# An antibody Fv against a Lotharella globosa thioesterase domain-containing protein

Target, the thioesterase domain-containing protein: MAAVAVQDLLDPDRNTCYGCGPHNREGLRLKSYWQDDCINEGKRGEELGDGSLGSCRASFLAKPHMNGGSPEITYGGIIASIVDCHGINTARAFITRSQGLVLGESSGSAPQIWCVTKSLRVDYRRPTPVGIPIELTARVTKTEKKNRIIHVKIKVESVDSKGNRKHTATGFVTAVRIKPRISKL

Starting Fv, numbered sequentially along each chain: VH: EVQLVQSGAEVKKPGESLKISCKGSGYVFTKVLIGWVRQMPGEGLEWLGIIHPGNSETKYSPSFQGQVTISVDKSINTAYLHWSSLKASDTAMYFCARAISLVSRSGRIGWVLHPWGQGTLVTVSS VL: EIQMTQSPSTLSASVGDRVTITCRASQSIDDGLAWYQQKPGKAPKLLIYKASSLVSGVPSRFSASGSGTEFTLTISGLQPDDFATYYCQQSYGRTIAFGQGTKVEIK

Co-folded model of the target and the binder:
Amino acid sequence: MAAVAVQDLLDPDRNTCYGCGPHNREGLRLKSYWQDDCINEGKRGEELGDGSLGSCRASFLAKPHMNGGSPEITYGGIIASIVDCHGINTARAFITRSQGLVLGESSGSAPQIWCVTKSLRVDYRRPTPVGIPIELTARVTKTEKKNRIIHVKIKVESVDSKGNRKHTATGFVTAVRIKPRISKL
Amino acid sequence: EVQLVQSGAEVKKPGESLKISCKGSGYVFTKVLIGWVRQMPGEGLEWLGIIHPGNSETKYSPSFQGQVTISVDKSINTAYLHWSSLKASDTAMYFCARAISLVSRSGRIGWVLHPWGQGTLVTVSS
Amino acid sequence: EIQMTQSPSTLSASVGDRVTITCRASQSIDDGLAWYQQKPGKAPKLLIYKASSLVSGVPSRFSASGSGTEFTLTISGLQPDDFATYYCQQSYGRTIAFGQGTKVEIK
């Protein structure tokens, strides 16, 4: 039974994002999954102020046309795009989880929480190959203004067929919670 | 410090009812699932079920569906395991544990158990 | 549904030995596997989650690997505190299933 992705909690007709909109045929359709991380609670040193504990996981496969001018190497803009969306959806999942909801079990009538990117930084460490899984692991590192502003750190790894991992990039996303406008049809 | 403290050992006769408890502290009780595990004397571990303390949603192991009831009283951060009519075969050690949701690489939800309560020994004999 | 088979059932070893315990899943569970240690009269203790992630505070002589259907737990340099029963557990598919256990005994 597949988990419910954070992106699937939003109305798919309103979530048309290039990076993660589930029904955007021309987009990347990234899926992010919240997982609890209550195992090492006293060891992180940066315990979040509201007591929420967890991280988000995503996997992405870059297709050959997503190259950066070298056919073997993923375009840095693709890496930035998936880092951005994963960071935003990590912030959305964090807010949902902080309200006491268990993520990934059911998509029922979930709260419609919208965030926008205030800042995005990607530090590239190694080339990220096309055609092998890219794993993104994200954690909230800081919150401000009662979860209106959420800082997310994202580790980007390539994972080969033997399960060996290489750290290829680190992302930093500052997300801001917004109230979406109601538009006329 | 996260702790789960269980109620004390019970000695019962077949047909009696019983409710044992598991009190959580050191974390926000409603944010983390609670699972129950049975260990019969000299045997391995058997999962009974899991509950969401925030909304009381439960899932039981198919082997135990209808045999026990899992519930919570979130006002006192306590989960319960309840038998309406005990059998001699219910003699076992019973553990509660926090059930931590993890997602596999392929996007599947699973649970790991951490930390565990100290256990409650239930003895049912005539 | 998902059945977990451990081997061996019992393992005799000496302090300082390297021991390996194997767990096999009846179907692929990806990296959704945990390992527990249990001593007599005590609750189980989580050692490893996500197939290879060590819980903070667990000694570095414990390690684990695997994906799919085959998983191993290794203790390098067995200590007196390590004589216990070890269980694998699938953490995949919204159920919990344990292996039968492996008792590690003093030789």
């Amino acid at each position: 039974m597949a988990a419910v992705a954070v992106q699937d909690l939003l109305d798919p007709d309103r979530n048309t994002c290039y990076g993660c909109g589930p029904h955007n045929r021309e987009g990347l359709r990234l899926k992010s999954y919240w997982q609890d991380d209550c195992i090492n609670e006293g060891k992180r040193g940066e315990e979040l102020g509201d007591g929420s504990l967890g991280s988000c996981r995503a996997s992405f496969l870059a297709k050959p046309h997503m190259n950066g001018g070298s056919p073997e190497i993923t375009y840095g803009g693709i890496i930035a795009s998936i880092v951005d969306c994963h960071g935003i959806n990590t912030a959305r999942a964090f807010i949902t989880r902080s309200q006491g909801l268990v993520l990934g079990e059911s998509s029922g009538s979930a709260p419609q929480i919208w965030c926008v990117t205030k800042s995005l930084r990607v530090d590239y460490r190694r080339p990220t190959p096309v055609g092998i899984p890219i794993e993104l692991t994200a954690r909230v590192t800081k919150t401000e203004k009662k979860n209106r502003i959420i800082h997310v750190k994202i580790k980007v790894e390539s994972v080969d067929s033997k399960g060996n991992r290489k750290h290829t990039a680190t992302g930093f996303v500052t997300a801001v919670r917004i109230k979406p406008r109601i538009s006329k049809l | 410090e996260v702790q789960l403290v269980q109620s004390g050992a019970e000695v019962k006769k077949p047909g009696e009812s019983l409710k044992i408890s598991c009190k959580g502290s050191g974390y926000v009780f409603t944010k983390v699932l609670i699972g129950w595990v049975r260990q019969m004397p000299g045997e391995g571990l058997e999962w009974l079920g899991i509950i969401h303390p925030g909304n009381s949603e439960t899932k039981y192991s198919p082997s135990f569906q209808g045999q026990v009831t899992i519930s919570v009283d979130k006002s006192i951060n306590t989960a319960y395991l309840h038998w309406s009519s005990l059998k001699a075969s219910d003699t076992a050690m019973y553990f509660c544990a926090r059930a931590i949701s993890l997602v596999s690489r392929s996007g599947r939800i699973g649970w790991v158990l951490h930390p565990w309560g100290q256990g409650t020994l239930v003895t049912v004999s005539s | 549904e998902i059945q977990m088979t451990q081997s061996p059932s019992t393992l005799s070893a000496s302090v300082g030995d390297r021991v390996t315990i194997t767990c096999r899943a009846s179907q692929s569970i990806d990296d959704g596997l945990a390992w527990y240690q249990q001593k007599p009269g005590k609750a189980p203790k989580l050692l490893i989650y996500k197939a290879s992630s060590l819980v903070s505070g667990v000694p570095s002589r414990f390690s684990a690997s695997g994906s799919g259907t085959e998983f191993t737990l290794t203790i390098s340099g067995l200590q007196p505190d390590d004589f216990a029963t070890y269980y694998c557990q699938q953490s995949y598919g919204r159920t919990i299933a344990f292996g039968q256990g492996t008792k590690v005994e003093i030789k």

All structures and effects described here are predictions from a model, and none has been checked by experiment.

## The target loop around I39 and N40

The first step set light-chain S56G against the starting design, and its predicted binding was about the same. This CDR-L2 serine lay against target N40 and hydrogen-bonded to it through its backbone. Glycine gave up the packing but kept the bond, suggesting that the side chain mattered little. The starting sequence remained the working design.

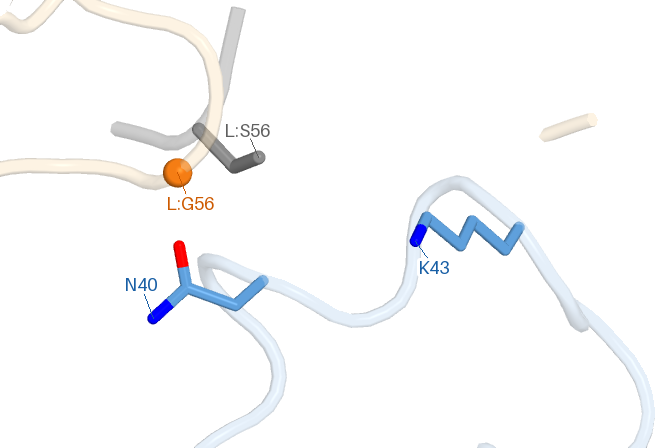
Light-chain S56G near target N40 and K43, with the old side chain gray, the new one orange and target residues blue, as in every close-up. The close-ups each come from a single predicted structure, whose polar contacts are dashed; the discussion ignores those that don't recur across predictions.

Heavy-chain H114G was predicted to bind far less tightly than the working design. The CDR-H3 histidine had rested on target I39 and hydrogen-bonded to its backbone, and with glycine no reliable binding arrangement emerged. Removing the ring probably cost both interactions and may have loosened the loop, so histidine stayed.

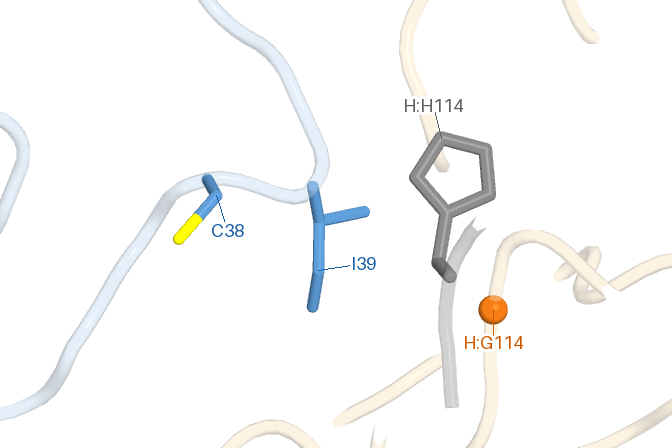
Heavy-chain H114G beside target C38 and I39.

## The target's strands and the adjoining loop

For heavy-chain R105V, the predicted binding outlook was positive. The CDR-H3 arginine had placed its positive charge near target R57 and R165. Valine instead settled against the strand residues R57, S59 and E135. The gain plausibly came from replacing repulsion with a compact, neutral contact, since even charged side chains offer nonpolar stems to lean on. R105V entered the working design.

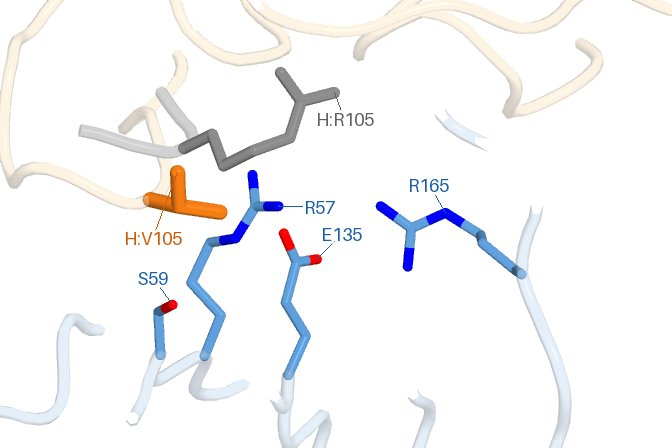
Heavy-chain R105V among target R57, S59, E135 and R165.

Incorporating heavy-chain V112F was expected to reduce affinity. This CDR-H3 valine only grazed target I39, whereas phenylalanine made fuller contact. However, light-chain L46 lost its packing with I39, heavy-chain H114 its hydrogen bond, and heavy-chain R98 its salt bridge to target E41. The larger ring seemed to crowd out useful neighbours, and it was dropped.

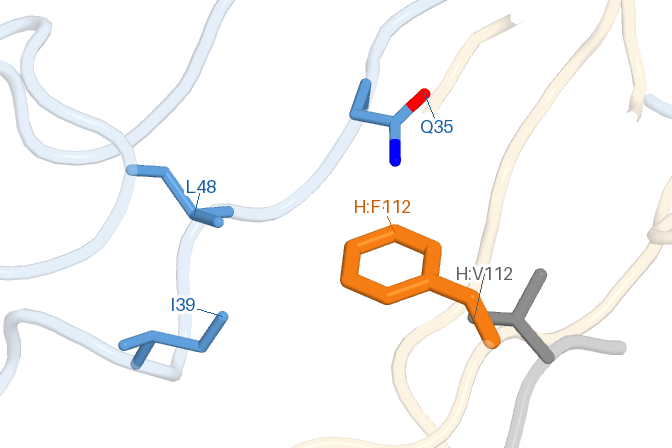
Heavy-chain V112F with target Q35, I39 and L48.

Light-chain S56N was a neutral change for modelled binding. Asparagine kept the backbone hydrogen bond and packing with target N40 but lost serine's contact with target K43. As with glycine, the backbone bond survived, which may explain this position's tolerance. Serine was retained.

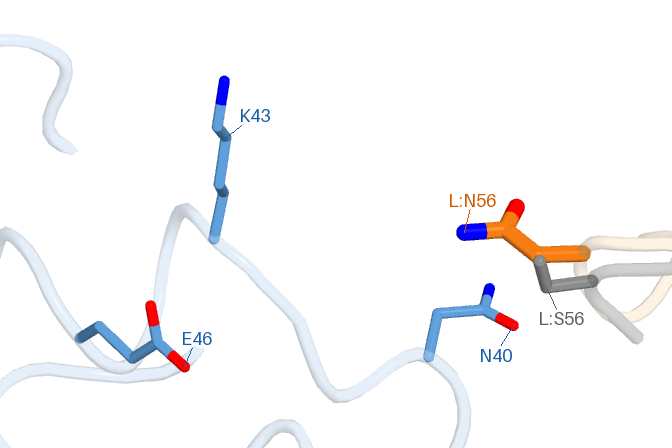
Light-chain S56N near target N40, K43 and E46.

Compared with the working design, heavy-chain V103T was far inferior in predicted binding. The CDR-H3 valine had nestled against target A3 and Y33 while its backbone bonded to target Q35 and R57. The variant could not be placed convincingly on the target. Threonine has nearly valine's shape, with a hydroxyl replacing a methyl, so this spot appeared to need nonpolar chemistry. Valine stayed.

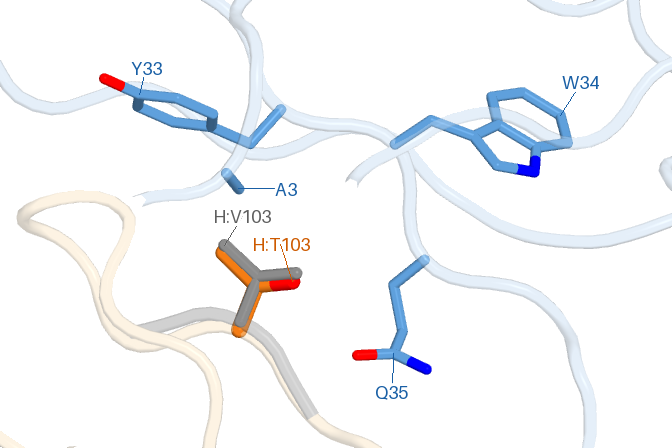
Heavy-chain V103T, laid onto the earlier design's pose, with target A3, Y33, W34 and Q35.

## Along CDR-H3

The heavy-chain R98I/I109K variant was computed to bind much less tightly and was set aside. R98 had formed a salt bridge with target E41, and I109 had lain against target A3 and E105. The model found no dependable complex for the variant. One mutation removed a charge pair and the other put charge into a packing position, so either could have been responsible.

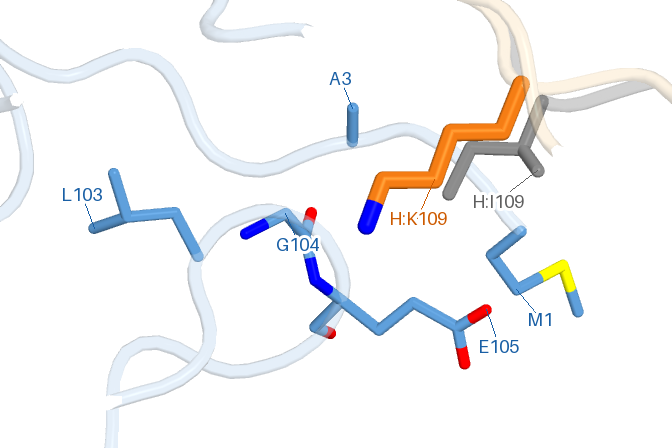
Heavy-chain I109K, laid onto the earlier design's pose, with target M1, A3, L103, G104 and E105.

The predicted outlook for heavy-chain R98L was negative. Leucine could not replace the salt bridge to target E41 and made no lasting target contact. The binder shifted, and heavy-chain H114 lost its bond to target I39. This single mutation supported a role for arginine in positioning the loop, although it could not apportion the larger loss in the previous step. R98 was kept.

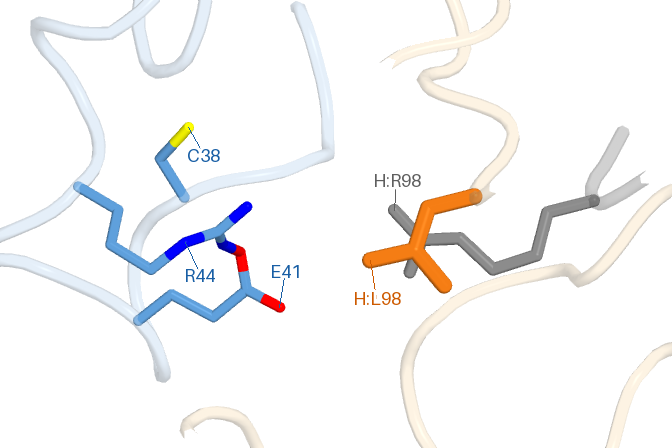
Heavy-chain R98L with target C38, E41 and R44.

Incorporating heavy-chain I100T/L102V was predicted to lower affinity. I100 had contacted target C38, whereas threonine contacted target I39. L102 had spanned target Q35 and I39, but the shorter valine reached only Q35. Heavy-chain V103 also lost contact with target A3. Thinner nonpolar coverage was a plausible cause, though the mutations' effects were not separated, and neither was kept.

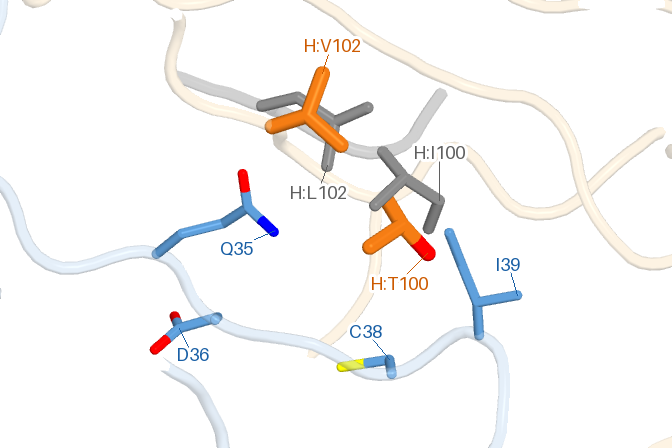
Heavy-chain I100T/L102V with target Q35, D36, C38 and I39.

Heavy-chain G107Q was a setback for computed binding. Glutamine preserved glycine's backbone hydrogen bond with target A3 and added packing and a hydrogen bond with target Y33. Yet the binder moved, gaining some contacts elsewhere while heavy-chain V103 lost target A3 and heavy-chain V105 lost target E135. Making room for a side chain apparently cost more than it returned, so glycine remained.

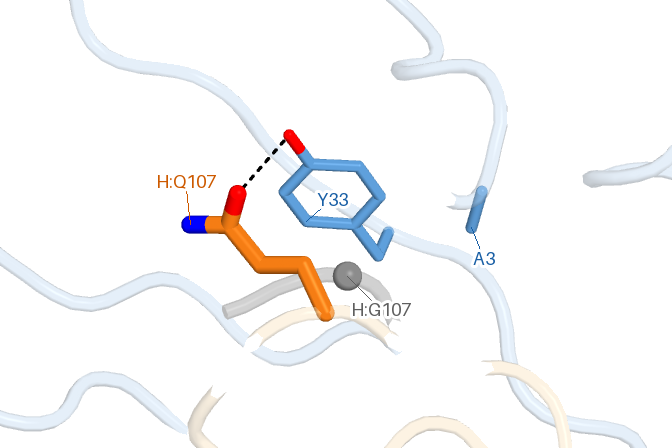
Heavy-chain G107Q beside target A3 and Y33.

## The surface around target Q35 and R57

Heavy-chain S101A with light-chain Y49G proved far inferior to the working design in predicted binding. S101 had bonded to target Q35 through its backbone, and the framework residue Y49 had covered target I39. No credible bound structure was obtained for the variant. Alanine can still make a backbone bond, making the missing aromatic ring the likelier cause, but this was not isolated. Both mutations were discarded.

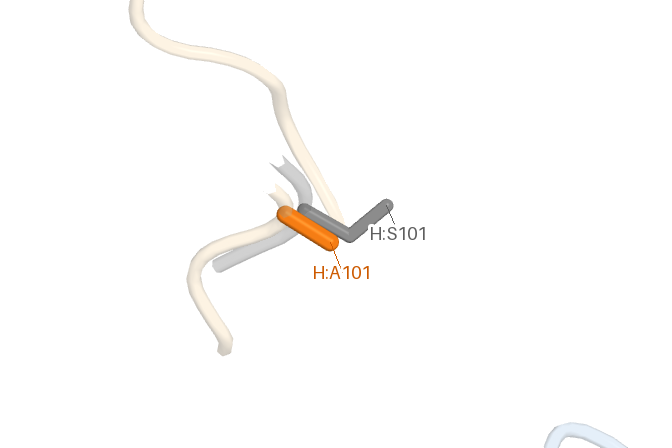
Heavy-chain S101A, with no target residue close enough to be drawn.

Taken alone, heavy-chain L102N was expected to bind much more weakly. Leucine had lain across target Q35 and I39, while asparagine merely brushed Q35. Together with the earlier valine substitution, this suggested a need for both reach and nonpolar character. Leucine stayed.

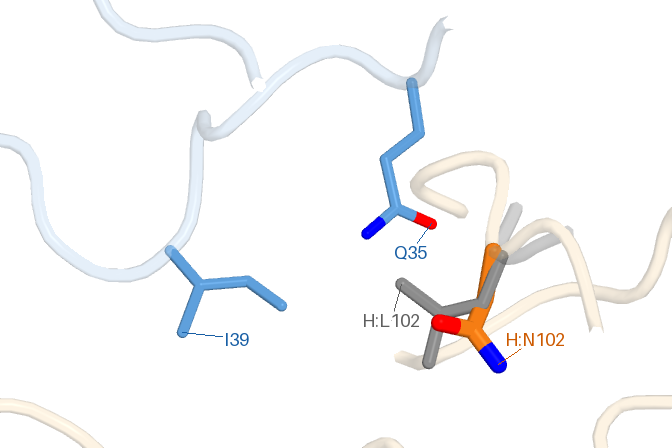
Heavy-chain L102N with target Q35 and I39.

For heavy-chain V105K with light-chain R94E, the modelled outlook was strongly negative. Lysine replaced valine's close fit with glancing contacts to target R57, S59, E135 and V159, and returned positive charge to where arginine had fared poorly. In CDR-L3, glutamate lost R94's salt bridge to target E105, instead touching target M1 and bonding to its backbone. Either charge change could have hurt, and neither was carried forward.

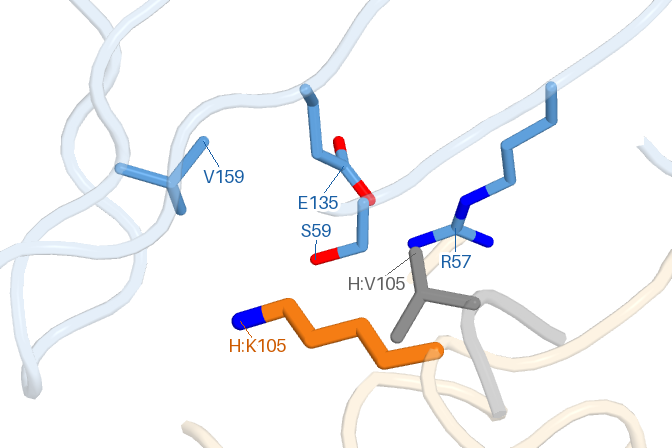
Heavy-chain V105K with target R57, S59, E135 and V159.

Incorporating heavy-chain R108K with light-chain K50F was predicted to boost affinity. Neither arginine nor lysine at heavy-chain 108 held a persistent target contact. In CDR-L2, K50 had sat near the like charge of target R57, whereas phenylalanine lay against target Q35 and R57. An aromatic face suits an arginine neighbour, so K50F was the more plausible contributor, though it was never tried alone. Both joined the working design, despite the loss of backbone bonds from heavy-chain S101 to target Q35 and from heavy-chain V103 to target R57.

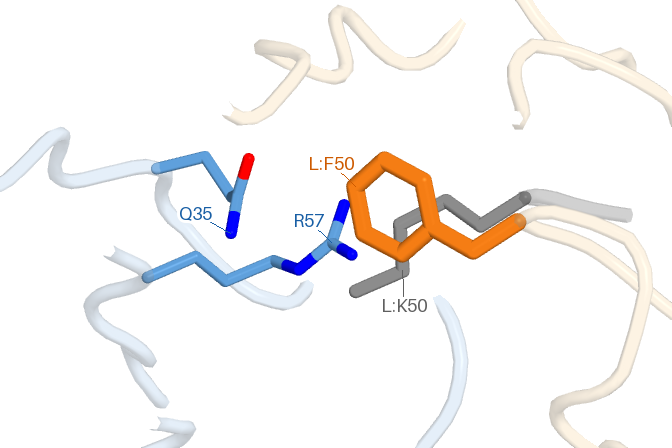
Light-chain K50F with target Q35 and R57.

Introduced into this binder, heavy-chain S101V was an improvement for predicted binding and was kept. Serine had by then only skimmed target D36. With valine, the backbone bond to target Q35 returned and heavy-chain I109 gained contacts with target M1 and A2, although light-chain D31 lost a salt bridge to target R165. No side-chain contact by valine explained the gain. Its branched shape may have steadied an extended loop conformation.

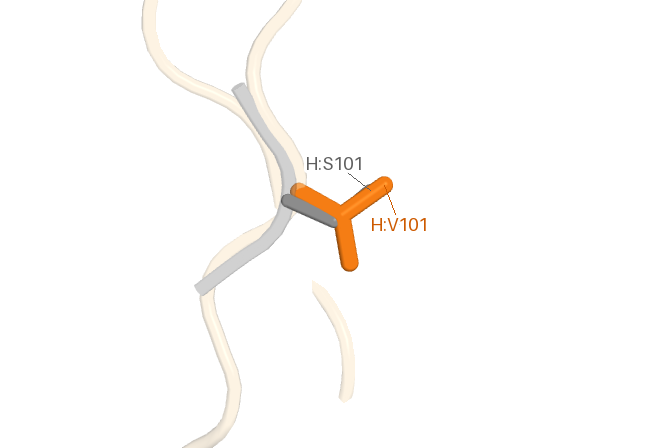
Heavy-chain S101V, with no target residue close enough to be drawn.

## The interface as a whole

The best design carried heavy-chain S101V/R105V/R108K and light-chain K50F. It was predicted to bind far better than the starting Fv, with a confidently modelled interface.

Its sequence was: VH: EVQLVQSGAEVKKPGESLKISCKGSGYVFTKVLIGWVRQMPGEGLEWLGIIHPGNSETKYSPSFQGQVTISVDKSINTAYLHWSSLKASDTAMYFCARAIVLVSVSGKIGWVLHPWGQGTLVTVSS VL: EIQMTQSPSTLSASVGDRVTITCRASQSIDDGLAWYQQKPGKAPKLLIYFASSLVSGVPSRFSASGSGTEFTLTISGLQPDDFATYYCQQSYGRTIAFGQGTKVEIK

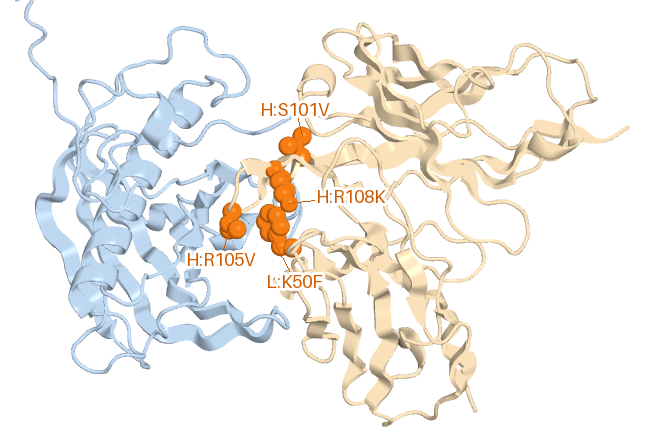
The whole final complex, with the target pale blue, the binder pale orange and side chains that differ from the start as orange spheres.

The predictions favored a largely nonpolar CDR-H3 held by backbone hydrogen bonds. Heavy-chain V103 suited target Y33, glycine suited heavy-chain 107 beside target A3, and valine suited heavy-chain 101. Heavy-chain L102 was preferred over a polar replacement, and the isoleucines at heavy-chain 100 and 109 supplied further packing, though neither was tested alone.

On the target's I39 loop, they favored heavy-chain H114 for its ring and hydrogen bond, and heavy-chain R98 opposite target E41. Light-chain L46, Y49 and V55 completed the cover around I39, while light-chain 56 tolerated the small or polar residues tried. Near target R57, the favored side chains were a compact valine at heavy-chain 105 and probably phenylalanine at light-chain 50, alongside the salt bridge from light-chain D31.

The predictions argued against positive charge facing target R57, polar side chains at heavy-chain 102 or 103, and added bulk at heavy-chain 107 or 112, where new contacts came at the expense of existing ones.